The target is a PIN domain-containing protein from Pseudomonadota. Its binding site spans helices and loops, combining exposed aromatic side chains with several acidic ones.

Target sequence: MPNLPFPRVVLDTNTVMALWLFEDPALARLRDAIEVRQFTLVTRADALDELRHVLAYRQFGVAAERQAAILTGYAARVTLLPDRDGPALVDAPAQALPALPLCRDRDDQKFLEIARDGEASHLISRDKALLKLNRHRLLRSLFAVLTPENFAQAFASR

Starting sequence of the 64-residue minibinder: QSVLDKIKNPDDFEVFFKAFLARRAELKADGSAESKIKLYEAYALFKKGMAKFIKMKKRQARQQ

Computed backbone of the complex, before any changes:
């Protein structure tokens, strides 16, 4: 990922849902900034797969065409990291990657990995387990973990 | 907060979500400055309910 435009940002699945499925008005400025490409979104195939599954939950009642439109639109905006288990990663020296704290919610560990591997400046989440890791000793030189509201506010003040 | 404690299974969230959609439509139709503030408050409650629902769905998937 050495040639990605800066800054690079990772969104967790719920943040993607809030931005484009539920269209949270508190996030309108952030959504607009993403759509005009003021920063780069980074993700991995497993996080996209999680989004596909979540969009399909029966309790949301989202029509299949809207599910596909959201997923396709998001996929077009993101830069994909290589697969975690691809042959190149198996052959790479294991020493290259900084250590990560363990997230209490193990399903969210992939977002920490994506942010580290993509050299993101921010992981954006509303999940308390991820947010508790902000400023963790292991993350201080890597990336911040902020809510979408706090990230949007910091972005707007620049 | 007590409303969120009543969500004990995924089907309870469906009722919660429909109530949110109805409230959102009402507040958008009003359009007043007060209604916009209330819309932000409705979204604040909704996102807490959604976080709880997503955790329920992930737990179900692991058990299968």

Binder helices 2 and 3 cover target Phe22, Tyr57 and Phe60, and the end of helix 3 approaches target Asp105, Asp107 and Asp108. Each step mutates the parent, meaning the best design up to that point. All structures and binding changes are computed, and none is confirmed by experiment.

## Step 1

Binding is examined for the variant combining Phe53 to Tyr, Lys57 to Tyr and Lys58 to Arg, and the prediction is a large loss relative to the parent. Originally, binder Phe53 lies against target Tyr57, Gln59 and Phe60, binder Lys57 rests on target Tyr57, and binder Lys58 forms salt bridges with target Glu50 and Asp108. The variant cannot be placed reliably on the target, so contacts do not reveal which larger side chain is responsible.

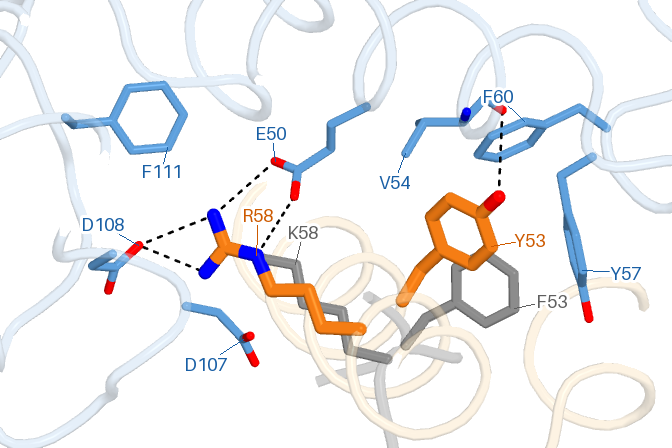
Lys58 to Arg and Phe53 to Tyr near target Glu50, Tyr57, Phe60 and Asp108, with old side chains gray, new ones orange and target residues blue. Throughout, dashed lines are the polar contacts of just the one model drawn; only those that persist from model to model count as bonds in the text.

## Step 2

Changing Phe17 to Ile, Tyr43 to Phe and Met50 to Asp is likely a major setback, according to the prediction. All three original side chains touch target Phe22, and binder Phe17 and Met50 also meet target Phe60. No dependable bound structure emerges. Burying aspartate beside these rings is plausibly costly, although that mutation is not tested alone.

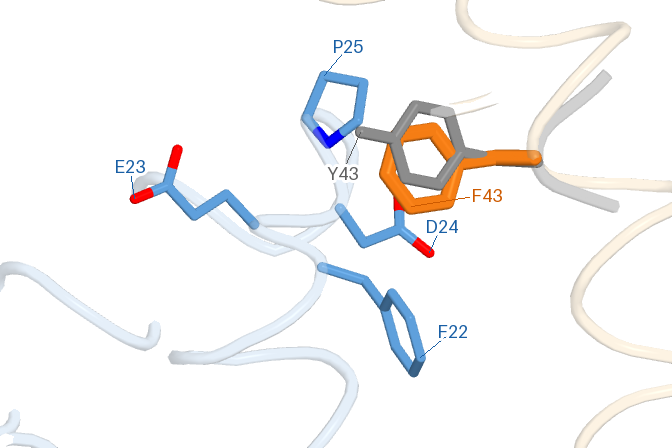
Tyr43 to Phe beside target Phe22 through Pro25.

## Step 3

The Arg24 to Pro variant appears, as modelled, to bind far less strongly than the parent. Binder Arg24 only grazes target Phe22, yet the variant has no well-defined binding mode. Proline lacks a backbone amide hydrogen and probably disrupts helix 2.

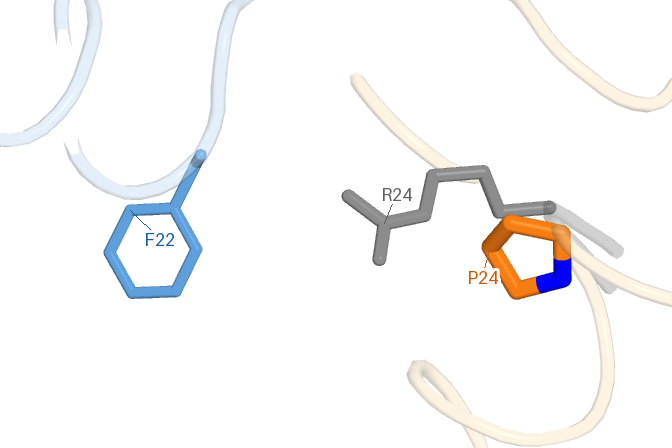
Arg24 to Pro near target Phe22.

## Step 4

Introduced into the parent, the Pro10 to Asp mutation greatly tightens predicted binding. Binder Pro10, on helix 2, simply rests against target Gln59. Aspartate keeps that contact and adds a hydrogen bond, while binder Phe13 also comes to touch this glutamine. The new bond may explain the gain, perhaps aided by removing proline's backbone constraint. This variant becomes the parent.

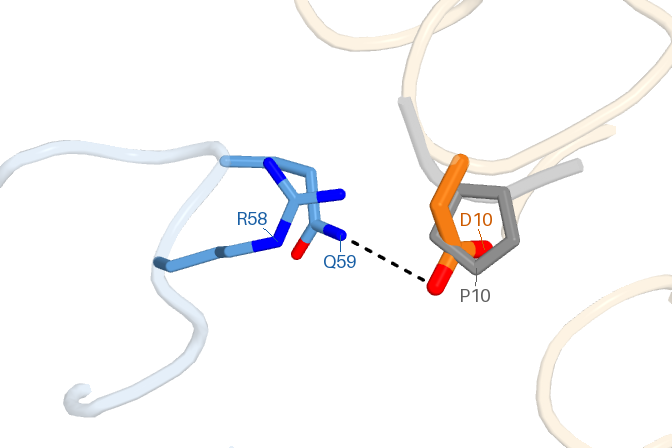
Pro10 to Asp beside target Arg58 and Gln59.

## Step 5

For the Tyr43 to Lys variant, the computed result is a large loss of binding. Binder Tyr43, on helix 3, lies along target residues 22 to 25 and hydrogen-bonds to the backbone of target Phe22 and Glu23. The lysine variant yields no reliable complex, suggesting that a flexible, charged chain cannot replace the broad ring and its hydroxyl.

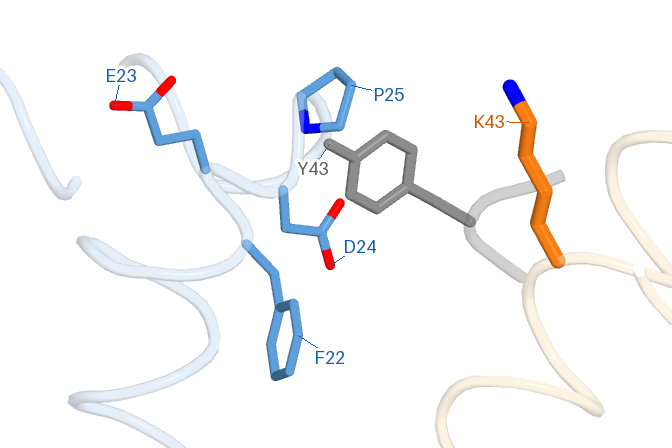
Tyr43 to Lys beside target Phe22 through Pro25.

## Step 6

Together, Asp11 to Glu, Glu14 to Lys and Phe17 to Trp are expected to be a severe setback. Binder positions 11 and 14 both lose salt bridges to target Arg58. Binder Trp17 retains contact with target Phe22 and Phe60 and adds a hydrogen bond to the latter's backbone. The lost charge pairing may outweigh this addition, though the larger ring could itself be unfavorable.

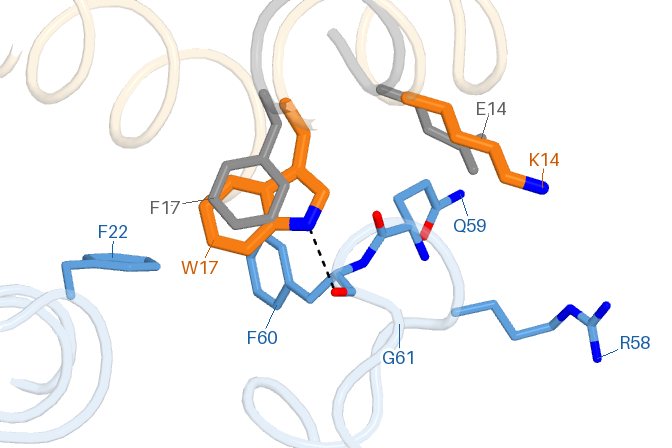
Phe17 to Trp and Glu14 to Lys near target Phe22, Arg58, Gln59 and Phe60.

## Step 7

With Asp10 to Tyr, Tyr40 to Phe and Tyr43 to Ala, the modelled variant seems to bind much more weakly than the parent. Binder Tyr10 loses the hydrogen bond to target Gln59, and binder Ala43 reaches only target Pro25, forfeiting both backbone hydrogen bonds. Binder Phe40 still touches target Pro25 and Ala26, so the other two mutations are the likelier causes.

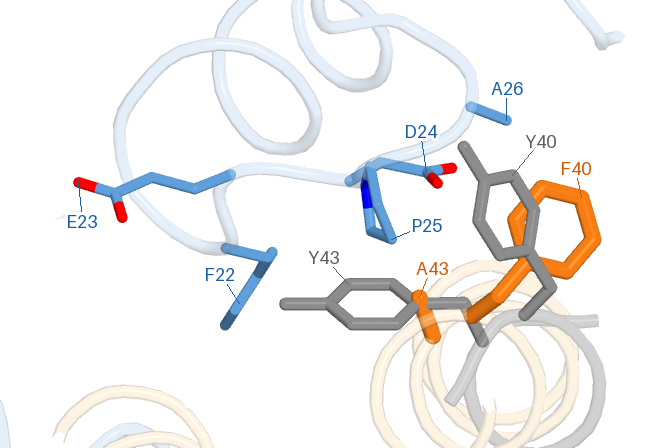
Tyr43 to Ala and Tyr40 to Phe along target Phe22 through Ala26.

## Step 8

Built into the parent, Phe13 to Lys, Tyr40 to Phe and Tyr43 to Phe loosen predicted binding. Binder Lys13 gives up the ring's contact with target Phe60 and only brushes target Gln59. Binder Phe40 keeps its contacts, whereas Phe43 loses the backbone hydrogen bonds and contact with target Glu23. New salt bridges from binder Arg24 and Lys28 to that glutamate apparently do not compensate.

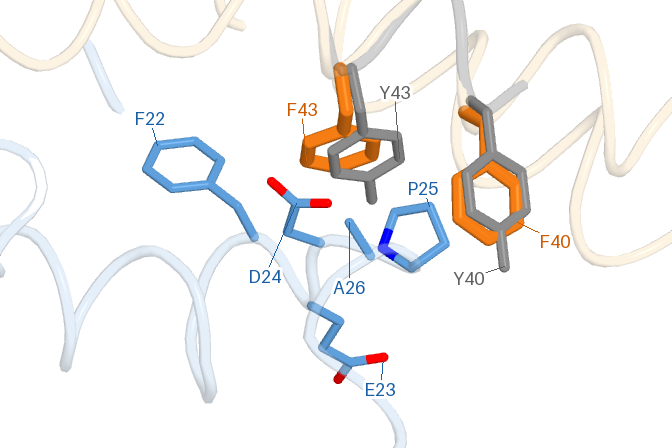
Tyr43 to Phe and Tyr40 to Phe along target Phe22 through Ala26.

## Step 9

Binding is computed for the Lys47 to Tyr variant, and the result is approximate parity with the parent. Binder Lys47, on helix 3, pairs with target Glu149 but sits near the like charge of target Arg126. Tyrosine instead lies against target Ala18, Asp24 and Arg126 and hydrogen-bonds to the aspartate. These gains may balance the lost salt bridge and contacts lost elsewhere. The mutation is not retained.

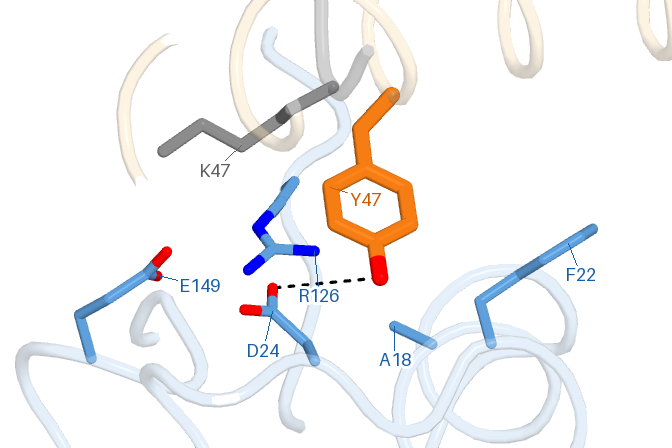
Lys47 to Tyr among target Ala18, Asp24, Arg126 and Glu149.

## Step 10

Combining Ile37 to Ala, Tyr40 to Lys and Lys47 to Asn is predicted to be an improvement. Binder position 37 has no persistent target contact before or after, and position 40 loses its contacts with target Pro25 and Ala26. Binder Asn47 hydrogen-bonds to target Asp24, shedding both the salt bridge to target Glu149 and the positive charge beside target Arg126. Elsewhere, binder Met50 gains contact with target Met17, and binder Ile54 with target Val54 and Phe60. Better nonpolar packing may contribute, but no single mutation can be credited. All three are carried forward.

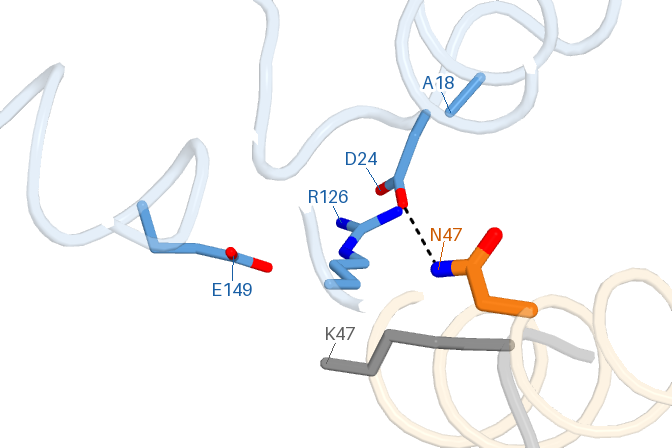
Lys47 to Asn among target Ala18, Asp24, Arg126 and Glu149.

## Step 11

The Asn47 to Tyr variant seems, by computation, to bind about as strongly as the parent. Tyrosine keeps the hydrogen bond to target Asp24 and adds packing against target Ala18, Asp24 and Arg126, while binder Tyr43 loses packing against target Phe22 and Glu23. Because tyrosine matches both lysine and asparagine here, position 47 alone may not explain the preceding gain. The parent keeps Asn47.

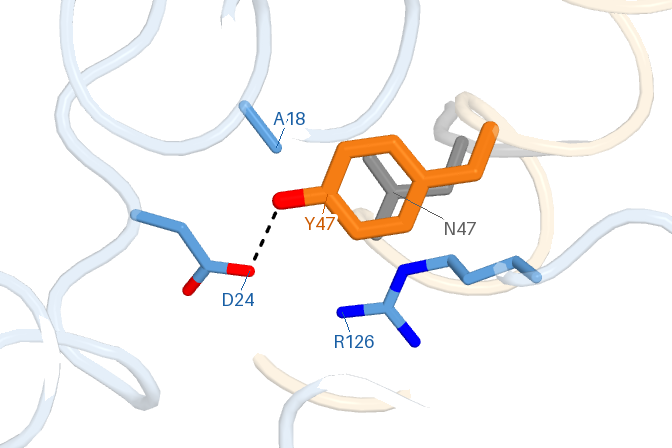
Asn47 to Tyr near target Ala18, Asp24 and Arg126.

## Step 12

Placed in the parent, the Ser32 to Thr mutation preserves predicted binding. Neither residue engages the target steadily from this binder loop, which probably explains why an extra methyl group matters little. The parent is unchanged.

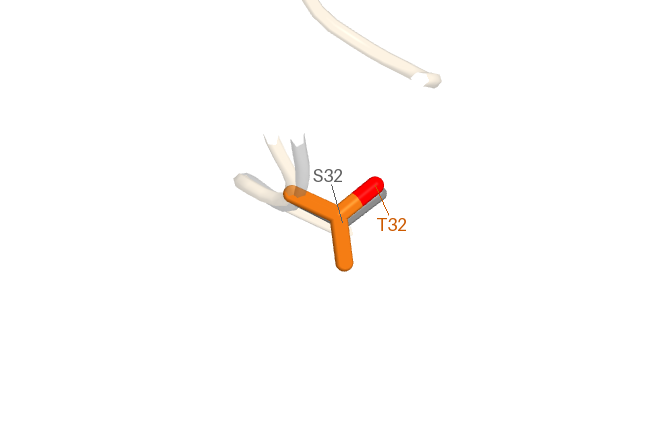
Ser32 to Thr, with no target residue close enough to be drawn.

## Step 13

For the variant carrying Asp10 to Tyr, Phe46 to Trp and Phe53 to Leu, the predicted result is a loss of binding strength. Binder Trp46 touches target Ala18 as well as Phe22, and binder Leu53 touches target Phe60 as well as Tyr57 and Gln59. Binder Tyr10, however, again lacks the hydrogen bond to target Gln59. That loss is a plausible cause given step 4, although the other mutations may share responsibility.

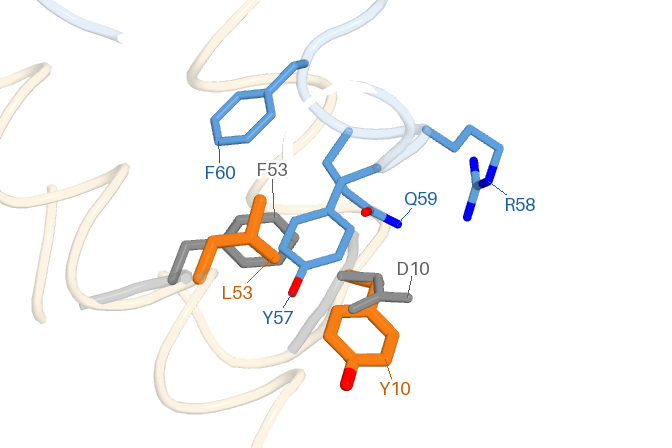
Phe53 to Leu and Asp10 to Tyr beside target Tyr57 through Phe60.

## Step 14

Ser35 to Ala is likely neutral for computed binding. This helix 3 position makes no lasting target contact with either side chain, so the hydroxyl appears dispensable. The mutation is not carried forward.

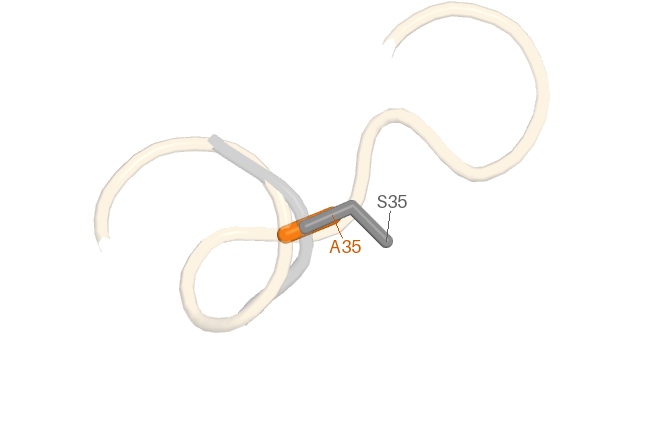
Ser35 to Ala, with no target residue near enough to appear.

## Step 15

The variant with Ile54 to Leu, Lys55 to Leu and Lys58 to Asp appears to have far weaker predicted binding than the parent. Binder Leu54 contacts target Asn14 instead of Val54 and Phe60. Binder position 55 loses salt bridges to target Asp105 and Asp127. Binder position 58 loses those to target Glu50 and Asp108, and now places a negative charge near target Asp105 and Asp107. Poor charge complementarity probably contributes, alongside the altered packing.

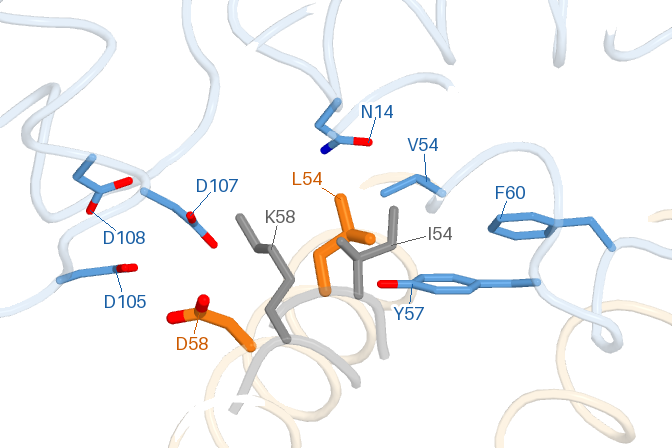
Lys58 to Asp and Ile54 to Leu near target Asn14, Val54, Phe60, Asp105, Asp107 and Asp108.

## Step 16

Engineered into the parent, Tyr43 to Arg, Met50 to Gln and Lys57 to Trp sharply loosen predicted binding. The replaced residues contact, respectively, target residues 22 to 25, target Met17, Phe22 and Phe60, and target Tyr57. The variant's placement is too uncertain for new contacts to be assigned. The result echoes step 5, although a polar residue at binder position 50 or a bulky one at 57 may also matter.

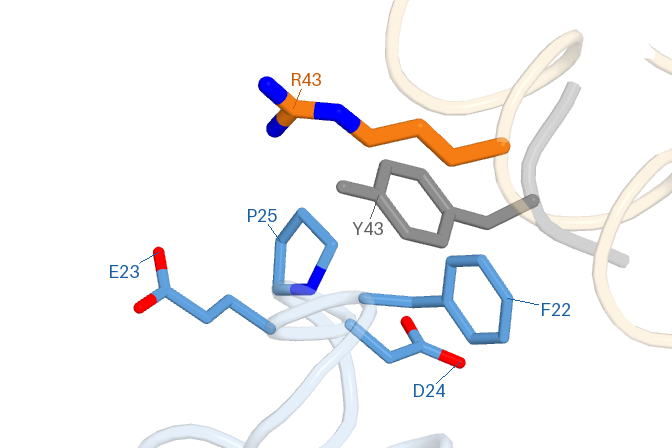
Tyr43 to Arg beside target Phe22 through Pro25.

## Final design and site preferences

The best design comes from step 10 and carries Pro10 to Asp, Ile37 to Ala, Tyr40 to Lys and Lys47 to Asn. It is predicted to bind far better than the starting design, with a confidently modelled interface.

Final sequence: QSVLDKIKNDDDFEVFFKAFLARRAELKADGSAESKAKLKEAYALFNKGMAKFIKMKKRQARQQ

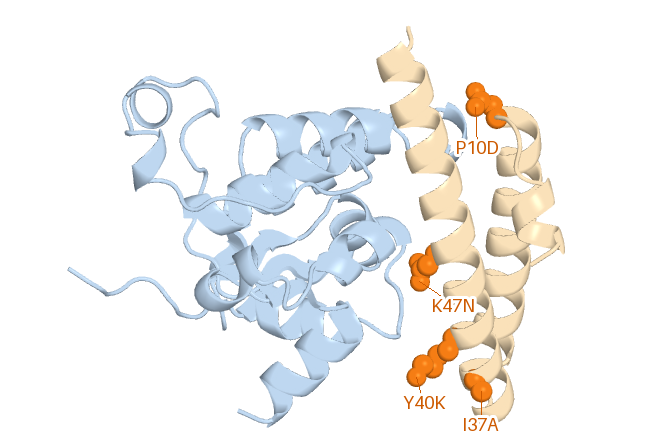
The final complex, with the target pale blue, the binder pale orange and side chains that differ from the start as orange spheres.

The predictions favor a nonpolar center, with binder Phe13, Phe17, Phe46, Met50, Phe53 and Ile54 covering target Met17, Phe22, Val54, Tyr57 and Phe60. Single mutations most clearly support two flanking residues: binder Asp10, which hydrogen-bonds to target Gln59, and binder Tyr43, which presents a ring and hydroxyl to target residues 22 to 25. Positive charge at binder positions 55, 58 and 62 appears to suit the target's acidic patch, although this rests on contacts and combined mutations. Binder position 47 accepts asparagine, tyrosine or lysine, and positions 32 and 35 tolerate small changes.

The predictions disfavor proline at position 24 within binder helix 2 and replacement of binder Tyr43. Less directly, they argue against polar or charged side chains in the nonpolar center, loss of the acidic pairing with target Arg58, and negative charge facing target Asp105 and Asp107.